Interviewer: This site sets a chemical problem: a greasy helical surface lies beside acidic and basic side chains, and the neighbouring loops expose backbone that wants hydrogen-bond partners. How does one small binder satisfy all of that? The target is a SMODS-associated and fused to various effectors (SAVED) domain-containing protein from Ligilactobacillus, and the sequence shown may be only one domain of it.

The target sequence: MERLKLGGVAGRHEIPEVVGFVLDKVEDPGNINKITADVIASLDKQDLSQGLDLYVTGLTSVTVAVIKYCFDNHIPLTCFHFDVITKTYIPQVVL

The starting nanobody: QVQLQESGGGLVQAGGSLRLSCAASGNLASIGTVGWYRQAPGKEREFVAAIDNGLNAYYADSVKGRFTISRDNAKNTVYLQMNSLKPEDTAVYYCASPQFKYWGQGTQVTVSS

Co-folded model of the target and the binder:
Amino acid sequence: MERLKLGGVAGRHEIPEVVGFVLDKVEDPGNINKITADVIASLDKQDLSQGLDLYVTGLTSVTVAVIKYCFDNHIPLTCFHFDVITKTYIPQVVL
Amino acid sequence: QVQLQESGGGLVQAGGSLRLSCAASGNLASIGTVGWYRQAPGKEREFVAAIDNGLNAYYADSVKGRFTISRDNAKNTVYLQMNSLKPEDTAVYYCASPQFKYWGQGTQVTVSS
Repeated sequence: MERLKLGGVAGRHEIPEVVGFVLDKVEDPGNINKITADVIASLDKQDLSQGLDLYVTGLTSVTVAVIKYCFDNHIPLTCFHFDVITKTYIPQVVL
Repeated sequence: QVQLQESGGGLVQAGGSLRLSCAASGNLASIGTVGWYRQAPGKEREFVAAIDNGLNAYYADSVKGRFTISRDNAKNTVYLQMNSLKPEDTAVYYCASPQFKYWGQGTQVTVSS
């Protein structure tokens, strides 16, 4: 019943709200086609029937690939952005 | 609402080619991205390729350069052209849109050395 909560790319910061990450790492940030393929392969394995809460971490190209995936598959998407002032994640309803 | 059916599998020698087809019984354009997935005996199902409505194609590293995915929304069909086949490509191939839970029944590809 609950939306899946994922971080974008795993990094040095813990994100207590998430159950995992879309990608563990990105070896070549300039290889956009591979990043997109890896995002597709990762999200295909997930149950997104209730939508996705994406805690934005890592490369913008990963975030863009997730947005495109959700758009193409009619998945409701909210992106959460870390606010350094409040120390909380701020939602942005995207889809 | 959309049913998917694969065809074109078979037995082929290493180095050979096959073309798989995935016929949709509904509006293929409405599901956006469609992909090919494969499962070899005793292994997990793996992503092979995907194509979106803008005709952008994406490939697993293991098939890039050898396989080409294409899409004809007017014919409600997705294709996978498989060249330079290797024994490691032996698997049941499925076309699918996993998030819509549309899966074909699969077609067997066997690559002999």

Designer: Residues are counted straight along each chain, so the nanobody numbers don't follow an antibody scheme. Nothing here is measured at the bench; both the structures and the verdict on each mutant are computed, the verdicts from how a structure prediction model rates the interface. On the target, Ala37, Ile40 and Ala41 form the greasy part, Asp44 and Asp72 are acidic, Lys34 and Lys68 are basic, and Leu43, Gln46 and Leu48 lie near the loop edge. The starting nanobody is the first template, and an edit joins the template only when the predictions favor it.

Interviewer: Take the second binding loop, CDR2, first. What does Tyr58Asn do?

Designer: It is predicted to weaken binding severely. In the template, the binder's Tyr58 lies against target Thr36, Ala37 and Ile40. With Asn58 the model settles on no reliable placement, so there are no new contacts to read. A likely reason is that Asn lacks the aromatic ring that covers this patch. The template keeps Tyr58.

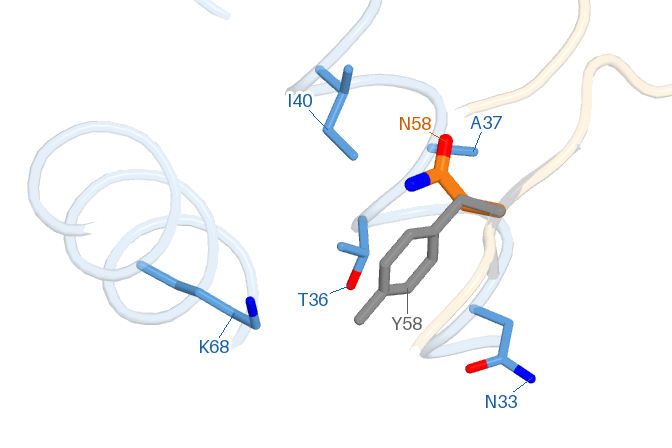
Close-up of Tyr58Asn laid onto the earlier design's pose, with the old side chain in gray, the new one in orange and target residues, including Thr36, Ala37 and Ile40, in blue. In every panel, a dashed line is a polar contact in that particular model; the description keeps to bonds found in a majority of the models.

Interviewer: Moving to the first loop, CDR1, what about Thr33Glu?

Designer: Predicted affinity falls sharply. Thr33 hydrogen-bonds to the target's Asp72, and the model finds no dependable pose once Glu33 replaces it. Glu and Asp both carry negative charge, so repulsion probably contributes. Thr33 stays.

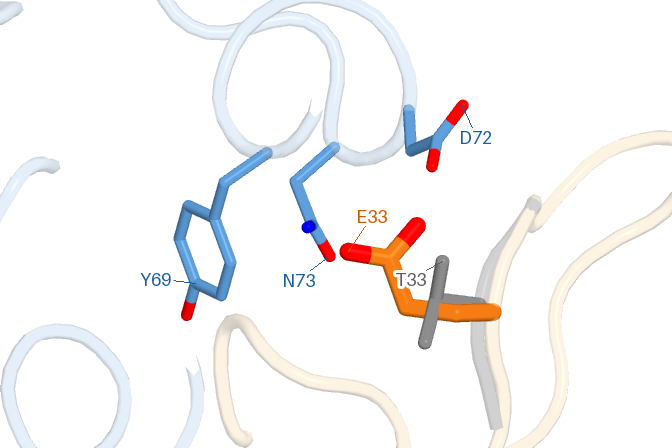
Close-up of Thr33Glu laid onto the earlier design's pose, with target Tyr69, Asp72 and Asn73.

Interviewer: Back at position 58, Gln is longer than Asn. How does Tyr58Gln fare?

Designer: A large predicted loss again. The contacts at stake are the same, Tyr58 against target Thr36, Ala37 and Ile40, and Gln58 gives no trustworthy pose either. The extra length doesn't rescue the polar amide, which fits the idea that the ring matters. The template is still the starting design.

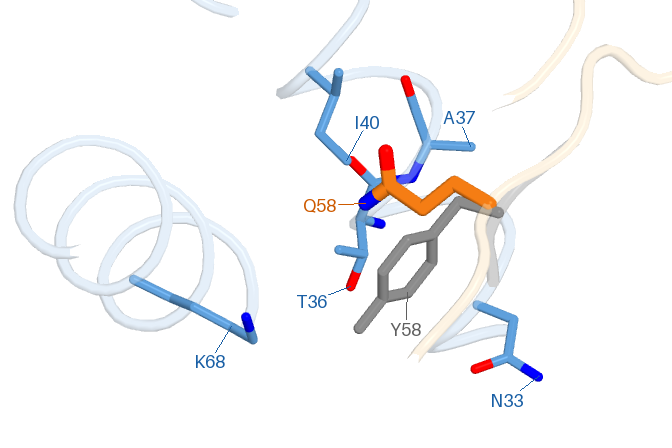
Close-up of Tyr58Gln laid onto the earlier design's pose, with target Thr36, Ala37 and Ile40 among the residues drawn.

Interviewer: Val34Ile, in CDR1, adds just one carbon. Does the model notice?

Designer: Yes, this edit is predicted to strengthen binding, and Ile34 joins the template. The contacts don't explain why: neither Val34 nor Ile34 touches the target steadily. The larger greasy side chain may help the nanobody hold its own shape, but that is only a guess.

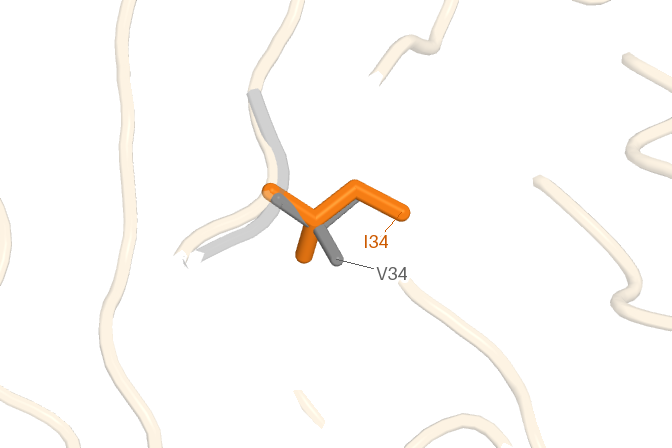
Close-up of Val34Ile, where no target residue is close enough to be drawn.

Interviewer: In the third loop, CDR3, what happens with Phe100Tyr, which keeps the ring and adds a hydroxyl?

Designer: The edit is predicted to diminish binding, and Phe100 stays. Phe100 rests against target Asn73 and His74, whereas Tyr100 makes only marginal contact with the same two residues. The added polar hydroxyl seems not to suit this spot, even though the aromatic ring is still there.

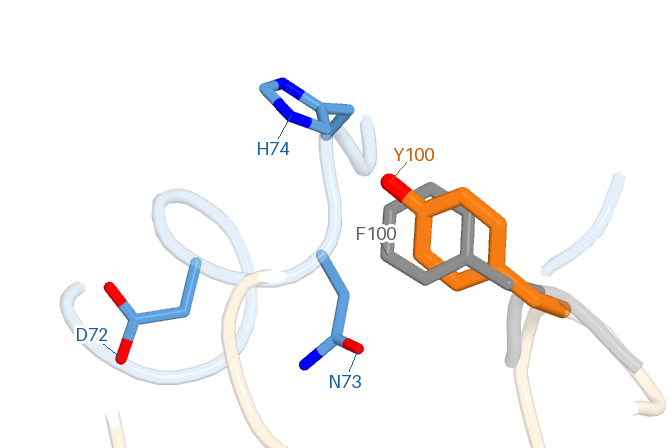
Close-up of Phe100Tyr, with target Asp72, Asn73 and His74.

Interviewer: Ala50Met puts a much longer greasy side chain in CDR2. Does that pay?

Designer: Predicted affinity stays about level, so the template keeps Ala50. Both Ala50 and Met50 pack against target Ile40. Elsewhere, the binder's Thr33 swaps its hydrogen bond to Asp72 for one to Asn73 while now packing against Asp72, and Tyr58 loses its contact with Ala37. These small gains and losses may roughly cancel.

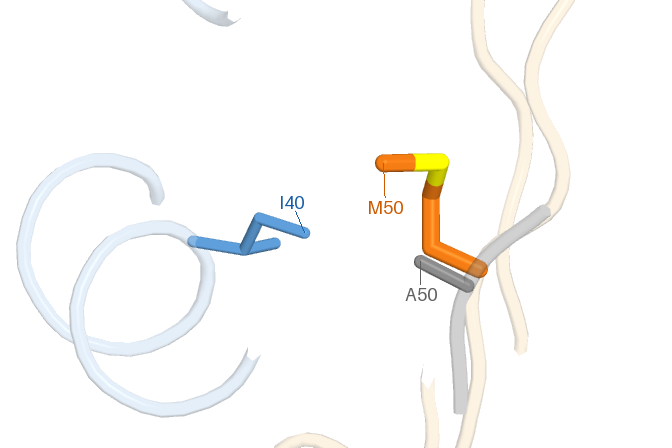
Close-up of Ala50Met, with target Ile40.

Interviewer: Gly32Ala, in CDR1, adds a single methyl group. Is that enough to matter?

Designer: It is predicted to stabilize the complex, so Ala32 joins Ile34 in the template. Gly32 has only a faint contact with the target's Asp72, while Ala32 packs against it. The likely reason is simple: the methyl supplies a little surface that Gly lacks, without adding charge.

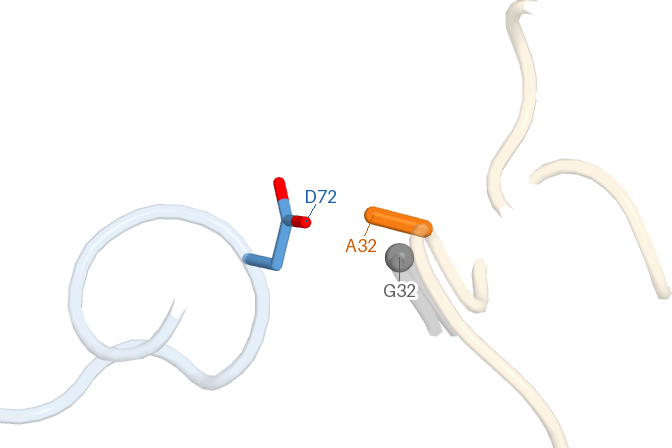
Close-up of Gly32Ala, with target Asp72.

Interviewer: Next door, Ile31Leu only rearranges the same number of carbons. Any effect?

Designer: No clear change in predicted binding, and the template keeps Ile31. Neither side chain has a steady contact with the target. The two are also alike in size and greasiness, so a flat result is unsurprising.

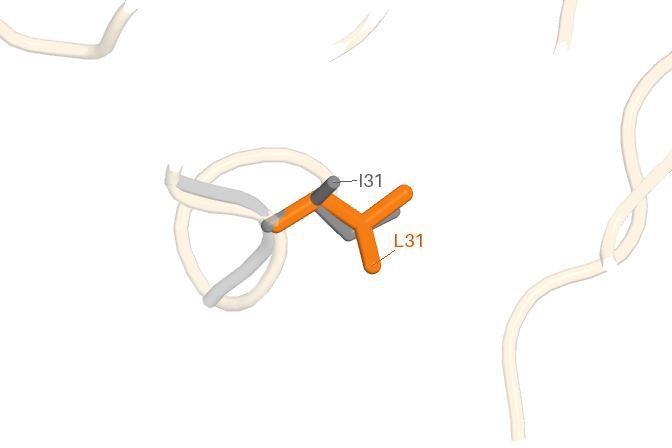
Close-up of Ile31Leu, where no target residue is close enough to be drawn.

Interviewer: In CDR3, Gln99Phe trades a polar side chain for a greasy ring. What does the model make of it?

Designer: It is predicted to destabilize the complex strongly. The side chain of Gln99 hydrogen-bonds to the target's backbone at Leu43 and Gln46 and also to Tyr69, and it packs against Leu48, Tyr69, Asn73 and Ile75. Phe99 yields no firm pose. A Phe side chain cannot make those hydrogen bonds, which probably costs more than its greasy surface returns. Gln99 stays.

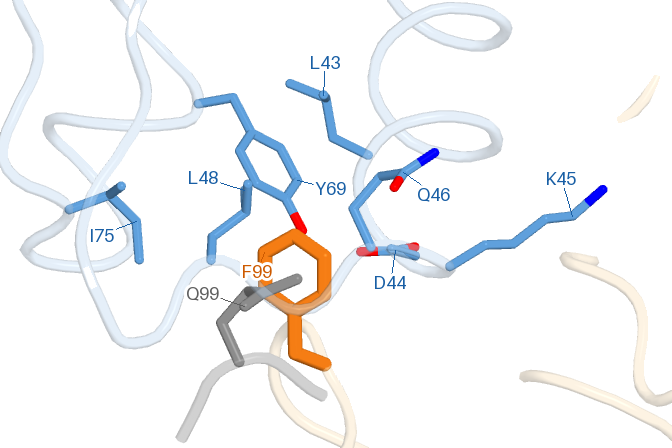
Close-up of Gln99Phe laid onto the earlier design's pose, with target Leu43, Gln46, Leu48, Tyr69 and Ile75 among the residues drawn.

Interviewer: And Gly54Ser, at a CDR2 position?

Designer: Predicted affinity barely moves, and this mutant isn't adopted. Gly54 has no lasting contact with the target, and Ser54 doesn't find one. With nothing on the target to meet, the small hydroxyl has little to offer.

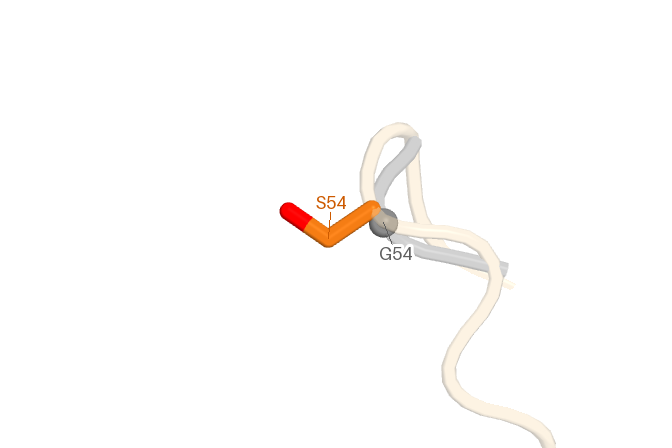
Close-up of Gly54Ser, where no target residue is close enough to be drawn.

Interviewer: Here two CDR3 residues change together, Pro98Ala and Phe100His. How does the pair do?

Designer: The pair brings a large predicted loss, so neither edit is kept. Pro98 leaves Asp44 on the target, and Ala98 sits against Asn73 instead. Phe100 gives up Asn73 and His74; His100 packs against Asp44 and its side chain hydrogen-bonds to that residue's backbone. Gln99 gains a hydrogen bond to the backbone of Leu48 but no longer packs against Tyr69 or Asn73, and Ala50 loses Ile40. The new polar contacts apparently don't repay the lost packing, and the blame can't be divided between the two edits.

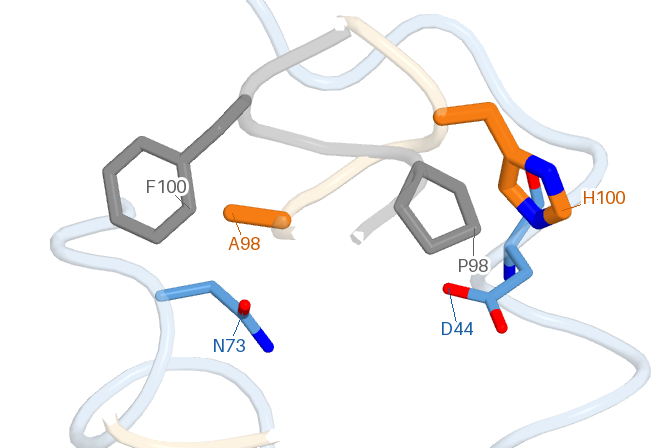
Close-up of Pro98Ala and Phe100His, with the old binder laid onto the new pose and target Asp44 and Asn73 drawn.

Interviewer: What if position 98 changes alone, as Pro98Asp?

Designer: Predicted binding drops steeply. Pro98 packs against the target's Asp44, and Asp98 leaves the model without a convincing pose. Placing a negative charge beside another is the probable trouble. Pro98 stays, and the template still carries just Ala32 and Ile34.

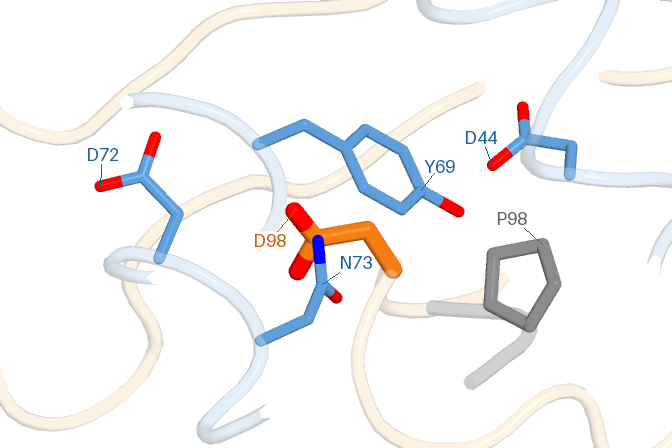
Close-up of Pro98Asp laid onto the earlier design's pose, with target Asp44, Tyr69, Asp72 and Asn73.

Interviewer: The next mutant joins two loops, with Ala32His in CDR1 and Tyr58Ser in CDR2. Does His bring something useful near the acid?

Designer: Not in this pairing, which is predicted to weaken binding greatly. Ala32 packs against target Asp72, and Tyr58 covers Thr36, Ala37 and Ile40; neither replacement has a pose worth trusting. Ser58 lacks the ring, as Asn and Gln do, so it may account for much of the loss. His32 is never seen alone, so its own effect stays unknown. Both edits are dropped.

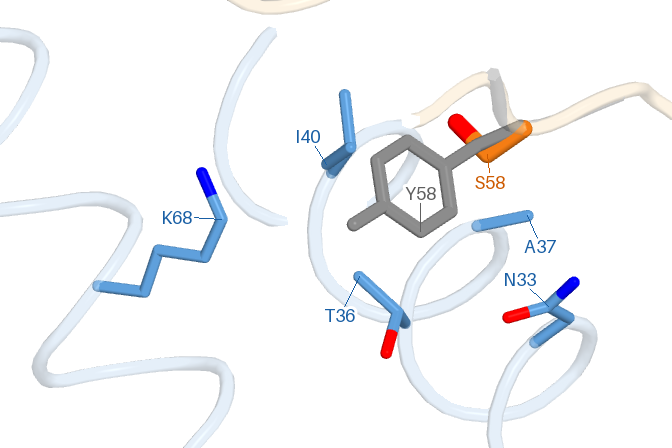
Close-up of Tyr58Ser, from the mutant that also carries Ala32His, laid onto the earlier design's pose with target Thr36, Ala37 and Ile40 among the residues drawn.

Interviewer: Perhaps position 58 just wants grease. What about Tyr58Leu, made together with Ser97Lys in CDR3?

Designer: Predicted affinity falls a long way, and the template is unchanged. Tyr58 has its usual contacts with target Thr36, Ala37 and Ile40, while Ser97 only grazes Asn73. Neither Leu58 nor Lys97 is placed with confidence. Leu is greasy but not aromatic, so the result fits a need for the ring, though Lys97 could share the blame.

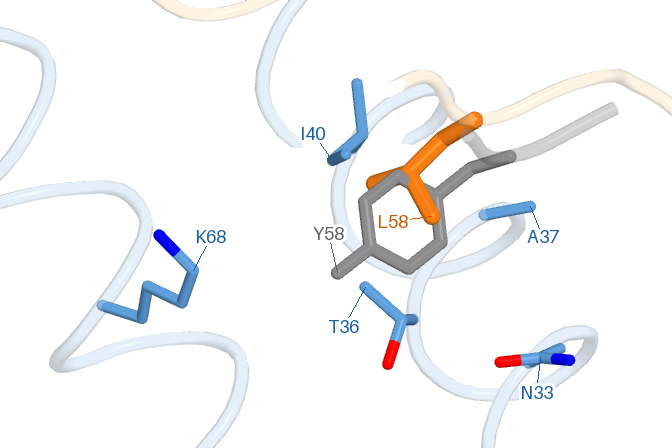
Close-up of Tyr58Leu, from the mutant that also carries Ser97Lys, with target Thr36, Ala37 and Ile40 among the residues drawn.

Interviewer: Thr33Leu comes with Gly54Ser, so a polar CDR1 residue turns greasy while Ser54 returns. What is the result?

Designer: Together they are predicted to boost binding, and both enter the template beside Ala32 and Ile34. Thr33 has a hydrogen bond to target Asp72; Leu33 gives that up and packs against Ile40, Tyr69 and Asp72. Greasy contact with Ile40 and Tyr69 plausibly outweighs the lost bond. Ser54 still has no steady contact and makes little difference alone, so Leu33 is the likelier source of the gain, although it isn't tested by itself.

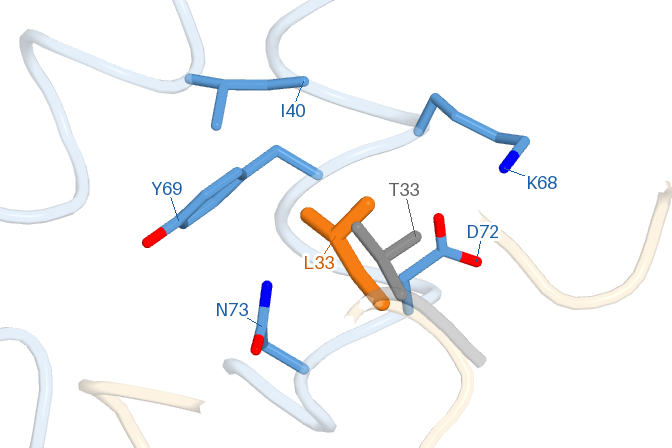
Close-up of Thr33Leu, from the mutant that also carries Gly54Ser, with target Ile40, Tyr69 and Asp72 among the residues drawn.

Interviewer: If a greasy side chain can sit at 33, how about a larger aromatic one, Leu33Tyr?

Designer: This edit brings a severe predicted loss, and Leu33 stays. The listed contacts don't explain it: Tyr33 packs against the same target residues as Leu33, namely Ile40, Tyr69 and Asp72. Tyr is bulkier and carries a polar hydroxyl, so it may fit less comfortably, but the contacts alone cannot show that.

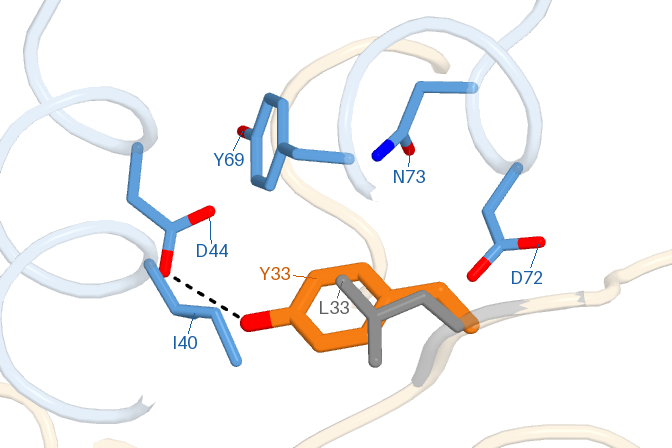
Close-up of Leu33Tyr, with target Ile40, Tyr69 and Asp72 among the residues drawn.

Interviewer: Could trimming position 58 make room for it, as in Leu33Tyr with Tyr58Ala?

Designer: The double mutant is also predicted to bind far less well. Leu33 loses its well-defined packing on target Ile40, Tyr69 and Asp72, Tyr58 loses its cover of Thr36, Ala37 and Ile40, and neither new side chain is placed reliably. Ala58 removes the ring without rescuing Tyr33. Since Tyr33 does badly by itself, the share due to Ala58 can't be separated.

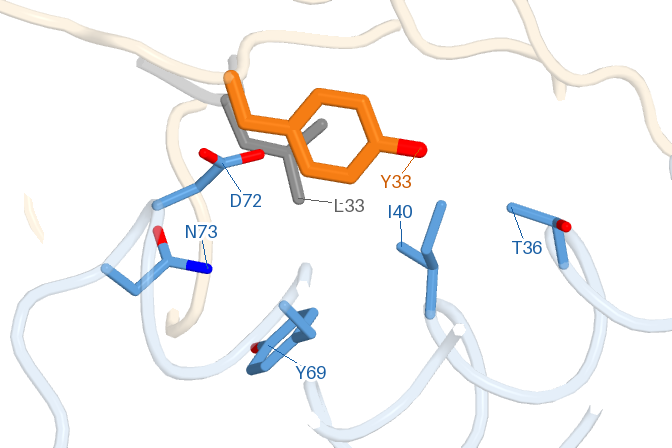
Close-up of Leu33Tyr, from the mutant that also carries Tyr58Ala, with target Thr36, Ile40, Tyr69 and Asp72 among the residues drawn.

Interviewer: Which design stands at the end?

Designer: The template with Gly32Ala, Thr33Leu, Val34Ile and Gly54Ser is the overall best, and its predicted affinity is far above that of the starting nanobody. Whether it truly binds remains unknown.

The final nanobody: QVQLQESGGGLVQAGGSLRLSCAASGNLASIALIGWYRQAPGKEREFVAAIDNSLNAYYADSVKGRFTISRDNAKNTVYLQMNSLKPEDTAVYYCASPQFKYWGQGTQVTVSS

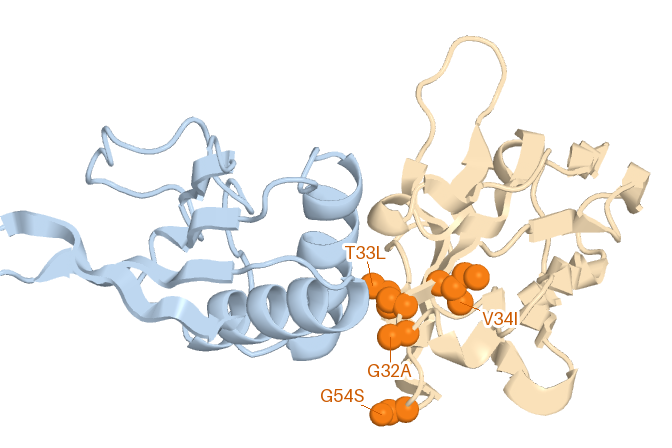
The whole final complex, with the target in pale blue, the binder in pale orange and the side chains that differ from the start as orange spheres.

Interviewer: So what does this target want from a binder?

Designer: The predictions favor an aromatic Tyr at binder position 58, over target Thr36, Ala37 and Ile40. Asn and Gln each fail there alone; Ser, Leu and Ala fail only in company, so their evidence is softer. Position 33 favors a mid-sized greasy Leu, reaching Ile40, Tyr69 and Asp72, while Glu and Tyr do badly. At 32, a small Ala beside Asp72 improves on Gly.

In CDR3, position 99 wants a side chain that can hydrogen-bond to the loop backbone and still pack, as Gln does and Phe does not. Position 98 favors uncharged Pro near Asp44, and Asp is best avoided; Ala is seen only alongside His100, so it remains unsettled. Position 100 prefers Phe to Tyr against Asn73 and His74.

Other positions are more forgiving. Ala and Met serve about equally at 50, and 31 and 54 show little effect from the edits tried alone. Ile34 helps without touching the target, so contacts aren't the whole story. The final model also keeps two salt bridges, binder Asp52 with target Lys68 and binder Asp61 with target Lys34, but no edit tests them. The broad lesson is to match grease with grease, satisfy the exposed backbone, and keep new negative charge away from Asp44 and Asp72.